An arginine projects from a helix at the otherwise loop-rich binding site of the target, a CHY-type domain-containing protein from the Terrabacteria group. The binder is a 123-residue nanobody. All structures and binding effects described here are computed predictions, not experimental measurements.

Target sequence: MSIVPDDRPRVLGPVVDDMTRCVHYQGPTDIIAIRFACCGEYYPCHRCHEETVKHATQQWAAHERDRRAILCGACGHELTIAEYFAATACPRCSALFNERCALHREHYFQLDRS

Starting nanobody: EVQLVESGGGLVQPGGSLTLSCAASGFTFSDNPFAWYRQAPGKKRELVAGINSSGITNYMDSVKGRFTISRDNAKNSVYLQMNSLRAEDTAVYYCATSLNYYDYGYEYRRSLWGQGTLVTVSS

Folding the sequences together gives this model.
Amino acid sequence: MSIVPDDRPRVLGPVVDDMTRCVHYQGPTDIIAIRFACCGEYYPCHRCHEETVKHATQQWAAHERDRRAILCGACGHELTIAEYFAATACPRCSALFNERCALHREHYFQLDRS
Amino acid sequence: EVQLVESGGGLVQPGGSLTLSCAASGFTFSDNPFAWYRQAPGKKRELVAGINSSGITNYMDSVKGRFTISRDNAKNSVYLQMNSLRAEDTAVYYCATSLNYYDYGYEYRRSLWGQGTLVTVSS
């Protein structure tokens, strides 16, 4: 739970706490939200987005990795996609990110070819 | 039975040390991240330290340099070494991890918490 006065972006979907955990994923490291390329809004996960919106999901393009699209729910810091791909923890507050998120990057981001 | 059991809490003087242990059973230990949280009377539960399955750690600012989280996959245990204890470290300490489960074919994760172990730091 964050108690810092909050200029952070809103997070949509079925959120269950201030660290952006959702009804689907509530482990200790499930603390990020993703800004979706198709609508520009933050959701905790792709399932939250799918269940909330009527439009098709669009990935961020491989050349768009300088865009800010990841929110740390622990402190409100926003990361670029490039920073997120390189990180195991939030660069601002050191809260650990879920290491299994790398397995699901294709929901949000175009991945490089081999 | 799936559970986390903390131990090692007690009464210590300021400047003292304690080692907390968290024994896990009933699930695959090595695939999961673990964290220590604490809750003092009248306060919300706060993250103290975390460790992922690769051994990468994080700490809240007020405990950096004093506390060390570690894991032993052979013993299915997580530890919190607490040094240079202060009165403000007094709290019930909880070990936590995530459990993956399936409902109607969909994957979910929920937190699993131990019952907690009390640490009291007083002169």

Numbering runs sequentially along each chain and follows no antibody scheme. At the start, the binder's CDR3 residues Y106, E107 and Y108 gather around that arginine, target R47, while binder R109 and S111 lie along the target's H24 to D30 loop. CDR2 meets target T88, S94 to L96, and E99. Each trial mutates the incumbent, the best nanobody so far.

## Trial 1: S111D

S111D is expected to be a much weaker binder than the starting design. In CDR3, S111 hydrogen-bonds to the backbone of target Q26 through both its main chain and its hydroxyl. With aspartate, no reliable complex is predicted, perhaps because a charge is costly to bury against this loop.

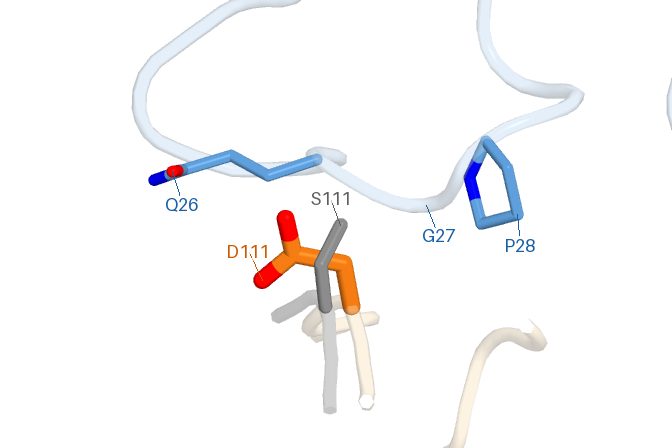
S111D beside target Q26, G27 and P28, with the old side chain in gray, the new one in orange and target residues in blue. These views use one predicted model apiece and draw its polar contacts as dashes; a bond that most other predictions lack is treated as absent in the text.

## Trial 2: R110N

A weaker binder is expected from R110N. The CDR3 arginine only grazes target Q26, yet the asparagine variant cannot be placed on the target with confidence. So slight a contact does not explain the loss.

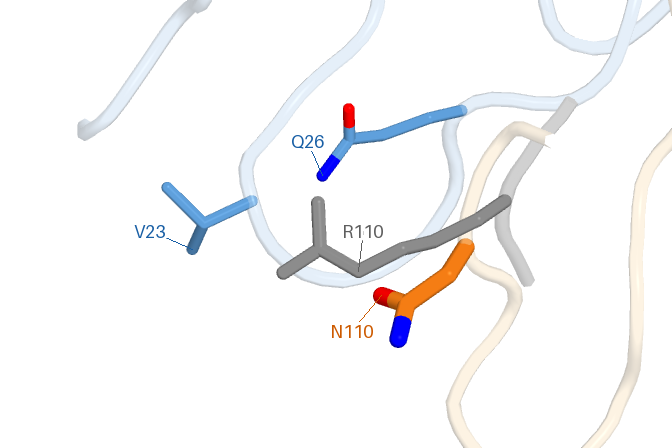
R110N with target V23 and Q26.

## Trial 3: N58G+R110K

N58G+R110K is expected to be a much stronger binder and becomes the incumbent. In CDR2, N58 rests against target S94, A95 and L96 and hydrogen-bonds to the S94 backbone, whereas glycine hardly reaches this stretch. Binder K110 makes no lasting contact.

Elsewhere, binder A35 now meets target P28, and binder Y37 packs against target M19 and hydrogen-bonds to target R21. Binder I56 leaves target T88, and binder S111 loses its bonds to the target Q26 backbone. Removing a side chain may let the nanobody settle differently, but neither mutation can be credited alone.

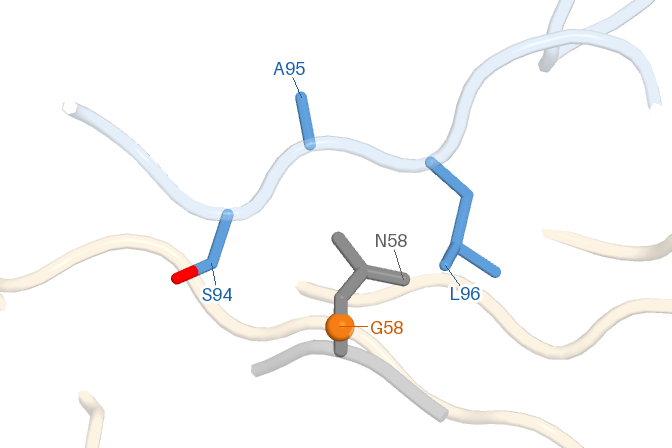
N58G with target S94, A95 and L96.

## Trial 4: Y59A

With Y59A, the design is expected to be a stronger binder, and the mutation is carried forward. Tyrosine and alanine at this CDR2 position both just brush target C93 and S94, so the contacts leave the gain unexplained.

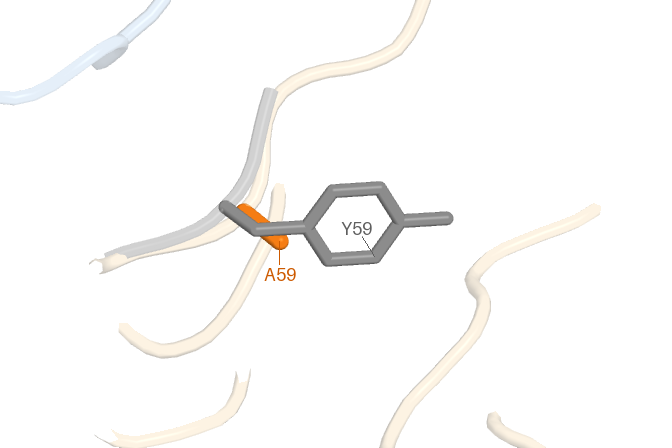
Y59A, with no target residue near enough to draw.

## Trial 5: Y106E

Y106E is expected to bind about as well as the incumbent and is not kept. The CDR3 tyrosine lies against target R47, and glutamate replaces that packing with a salt bridge. Target P28 trades binder P33 for binder Y37 and A96, while binder S111 stops packing against target Q26. An arginine can pair with either an aromatic ring or a carboxylate, and here the exchange appears roughly even.

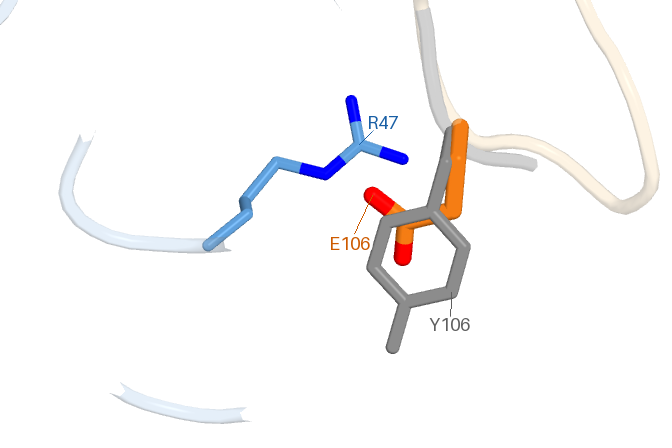
Y106E with target R47.

## Trial 6: N52F

The N52F variant is expected to be a weaker binder. In CDR2, N52 sits against target E99, and phenylalanine extends that contact to target T88, L96 and F97. However, binder S54 loses its hydrogen bond to target E99, and contacts shift around target Q26 and P28. The added hydrophobic contact may not repay the disturbance to polar groups around the glutamate.

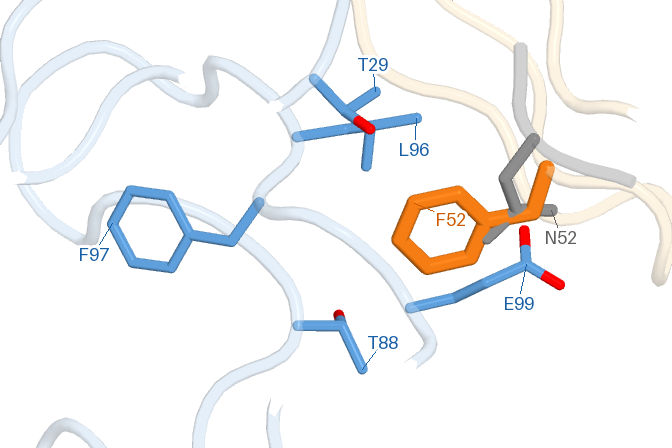
N52F among target T29, T88, L96, F97 and E99.

## Trial 7: G58K

G58K gives what is expected to be a weaker binder. The CDR2 glycine skims target S94 and L96, while lysine packs against target A89 and L96, and binder P33 loses target P28. A long side chain here plausibly makes local contact at the expense of the overall fit.

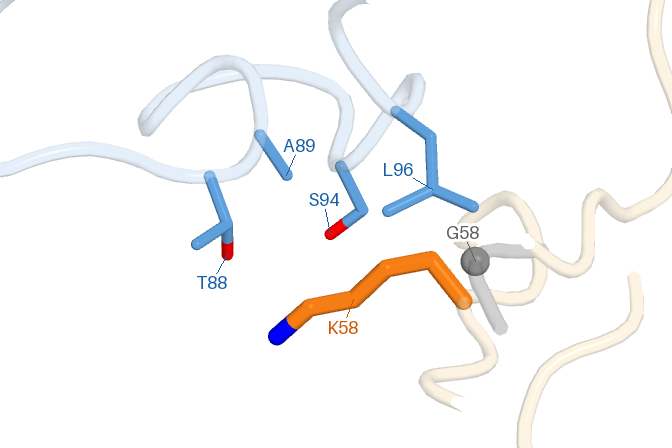
G58K with target T88, A89, S94 and L96.

## Trial 8: A59Y+K110H

Together, A59Y+K110H are expected to make a weaker binder. Before and after, binder position 59 is only marginally in touch with target C93 and S94, as is position 110 with target Q26. The shifts elsewhere match those of the neutral trial 5, so they explain little. A cost for restoring tyrosine agrees with trial 4, though the histidine's share is unknown.

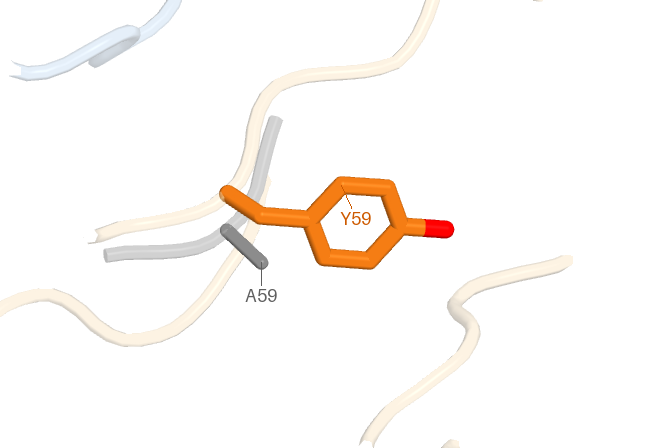
A59Y, with no target residue within drawing range.

## Trial 9: G58E

For G58E, the expectation is a much weaker binder. Glycine makes only glancing contact with target S94 and L96, and glutamate leaves no dependable pose to inspect. Since both charges lose to glycine, limited room or a need for glycine's backbone flexibility is a reasonable inference, with the acid apparently tolerated less well.

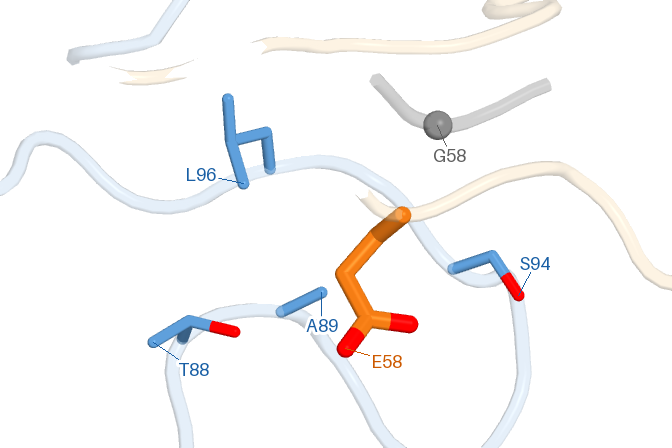
G58E with target T88, A89, S94 and L96.

## Trial 10: S53K+S98L

S53K+S98L is expected to be a much weaker binder. In CDR2, S53 hydrogen-bonds to target E99 through backbone and side chain, while S98 in CDR3 lies at the fringe of target Q26, G27 and P28. The variant has no confidently predicted binding mode. Lysine could in principle pair with the glutamate, but either larger side chain may crowd the interface.

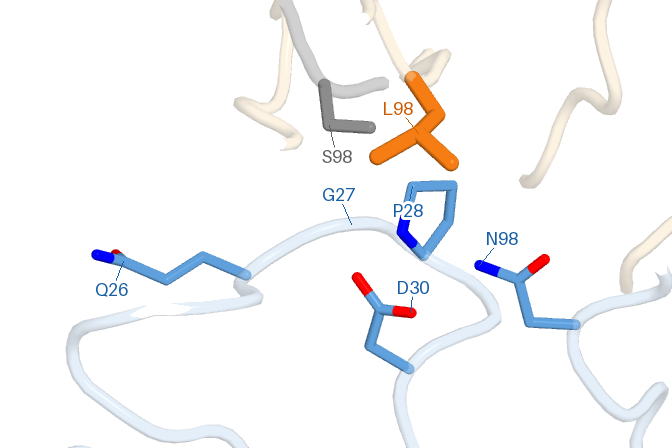
S98L with target Q26, G27, P28, D30 and N98.

## Trial 11: N52R+S98Y

A much weaker binder is expected from N52R+S98Y. Binder N52 leans on target E99, and binder S98 lightly touches the target's Q26 to P28 stretch. Once they are replaced, the placement of the nanobody becomes uncertain. This fits trials 6 and 10 in suggesting that bulk is unwelcome, although position 98 is not tested alone.

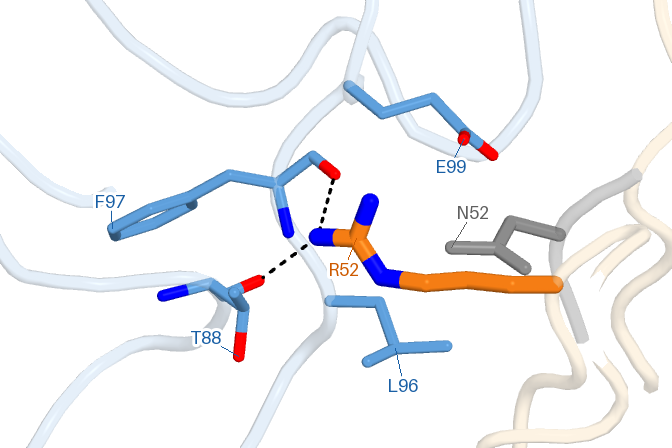
N52R with target T88, L96, F97 and E99.

## Trial 12: S53T+I56A

S53T+I56A leaves expected binding essentially unchanged, so the incumbent stays. Threonine retains the CDR2 serine's hydrogen bonds to target E99 and adds packing, though binder S54 loses its own bond there. Binder position 56 scarcely contacts target L96 as either residue, and the shifts of trial 5 recur around target Q26 and P28. Keeping the hydroxyl may be why this pair is tolerated.

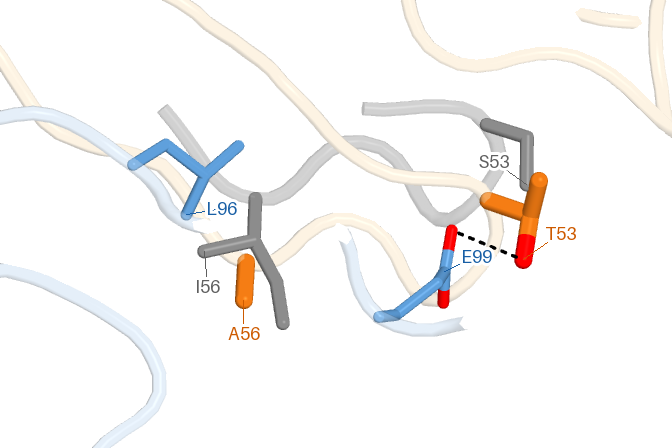
S53T+I56A with target L96 and E99.

## Trial 13: Y108Q+S111K

With Y108Q+S111K, the nanobody is expected to be a much weaker binder. In CDR3, Y108 packs against target H24 and R47 and hydrogen-bonds to the latter, while S111 both touches and hydrogen-bonds to target Q26. No trustworthy complex emerges for the variant. Losing the ring, placing a charge at 111, or both could be responsible.

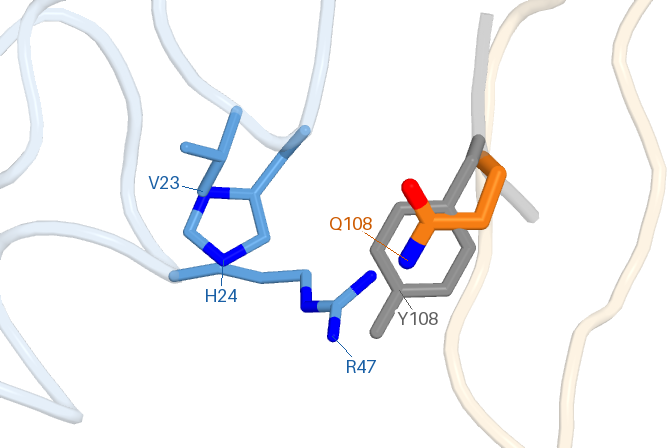
Y108Q with target V23, H24 and R47.

## Trial 14: S111M

S111M is expected to be a stronger binder and takes over as the incumbent. Methionine gives up the serine's side-chain hydrogen bond to target Q26, but spreads across target R21, Q26, G27 and P28 and restores the main-chain pairing with Q26. Binder I56 regains target T88, while binder P33 and Y37 lose their packing against target P28 and M19, respectively. A flexible, uncharged side chain seems to suit this surface, which would also fit the losses seen in the aspartate and lysine variants.

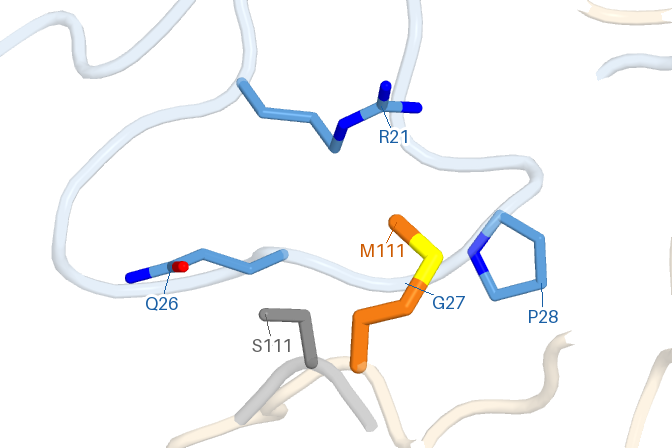
S111M with target R21, Q26, G27 and P28.

## Trial 15: Y104D

Neither a stronger nor a weaker binder is expected from Y104D, and it is not adopted. This CDR3 position has no persistent target contact as tyrosine or aspartate, which probably accounts for its indifference to so large a chemical change.

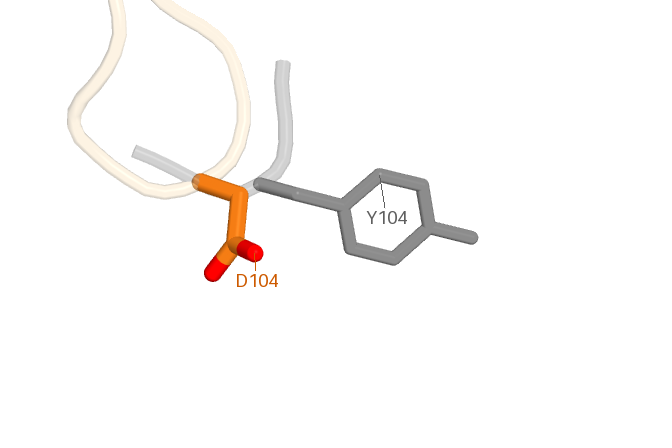
Y104D, with no target residue close enough to show.

## Trial 16: R109Q

R109Q is expected to be a weaker binder. Glutamine preserves this CDR3 residue's main-chain hydrogen bonds with target H24 and Q26 and its packing against target Y25. Only the salt bridge to target D30 disappears, which points to the charge pair as the arginine's advantage.

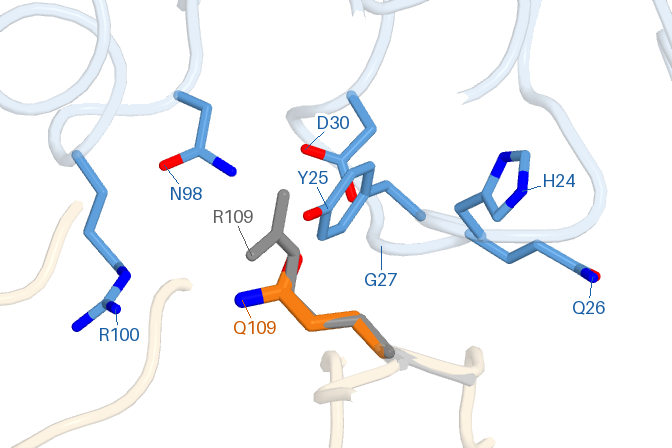
R109Q with target H24 to G27, D30, N98 and R100.

## Trial 17: E107D+Y108I

The pair E107D+Y108I is expected to yield a weaker binder. In CDR3, the E107 backbone and the Y108 side chain hydrogen-bond to target R47, and the ring lies against target H24 and R47. Both replacements make only faint contact with this patch. Isoleucine lacks tyrosine's flat face and hydroxyl, a plausible cause, but the shorter acid may also contribute.

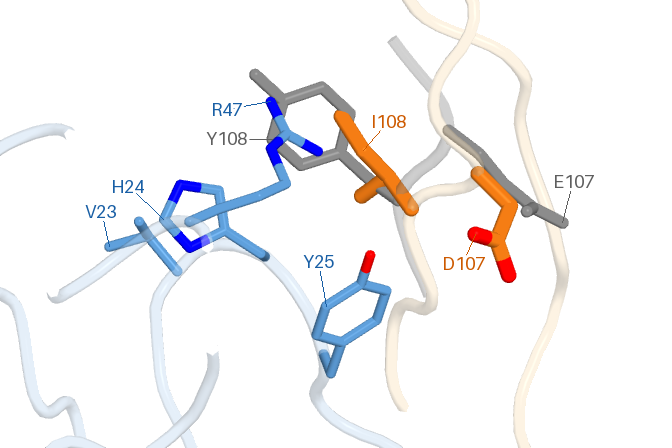
E107D+Y108I with target V23, H24, Y25 and R47.

## The final design

The best design overall is the incumbent from trial 14, carrying N58G+Y59A+R110K+S111M. It is expected to be a much stronger binder than the start, and its interface is predicted with confidence.

Final nanobody: EVQLVESGGGLVQPGGSLTLSCAASGFTFSDNPFAWYRQAPGKKRELVAGINSSGITGAMDSVKGRFTISRDNAKNSVYLQMNSLRAEDTAVYYCATSLNYYDYGYEYRKMLWGQGTLVTVSS

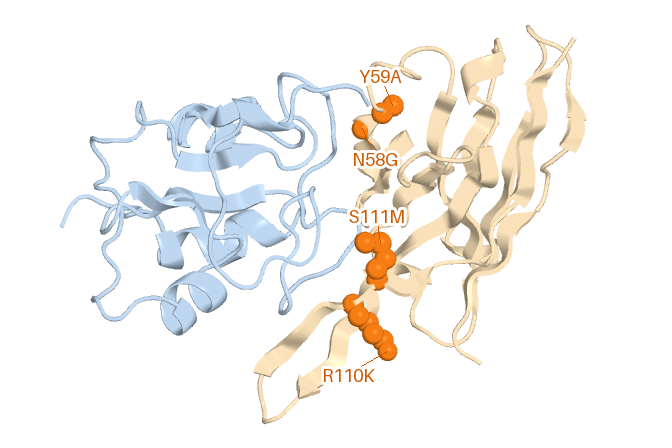
The final complex, with the target in pale blue, the binder in pale orange and the side chains that differ from the start as orange spheres.

## What this target wants

The predictions favor a CDR3 that pairs its backbone with target H24 and Q26. On the binder, they prefer arginine at 109 to reach target D30 and uncharged methionine at 111 to cover target R21 and Q26 to P28. Binder E107 and Y108 are best kept together against target R47, while position 106 accepts tyrosine or glutamate.

In CDR2, the predictions favor small polar residues facing target E99: asparagine at 52 and a hydroxyl side chain at 53. They also prefer glycine at 58 and alanine at 59, although neither makes much contact. The framework completes the modelled interface. Binder Y37 hydrogen-bonds to target R21 and the P28 backbone, binder K44 forms a salt bridge with target D18, and binder K64 hydrogen-bonds to target S94. Binder L47 covers target M19, and binder M60 covers target C93 and A95. These framework positions are untested by mutation.

The changes to avoid on the binder, by these predictions, are charge at 58 or 111, bulk at 52, asparagine at 110 and loss of the positive charge at 109. Large residues at 53 and 98 and replacements for Y108 also look unfavorable, though that evidence comes only from paired mutations.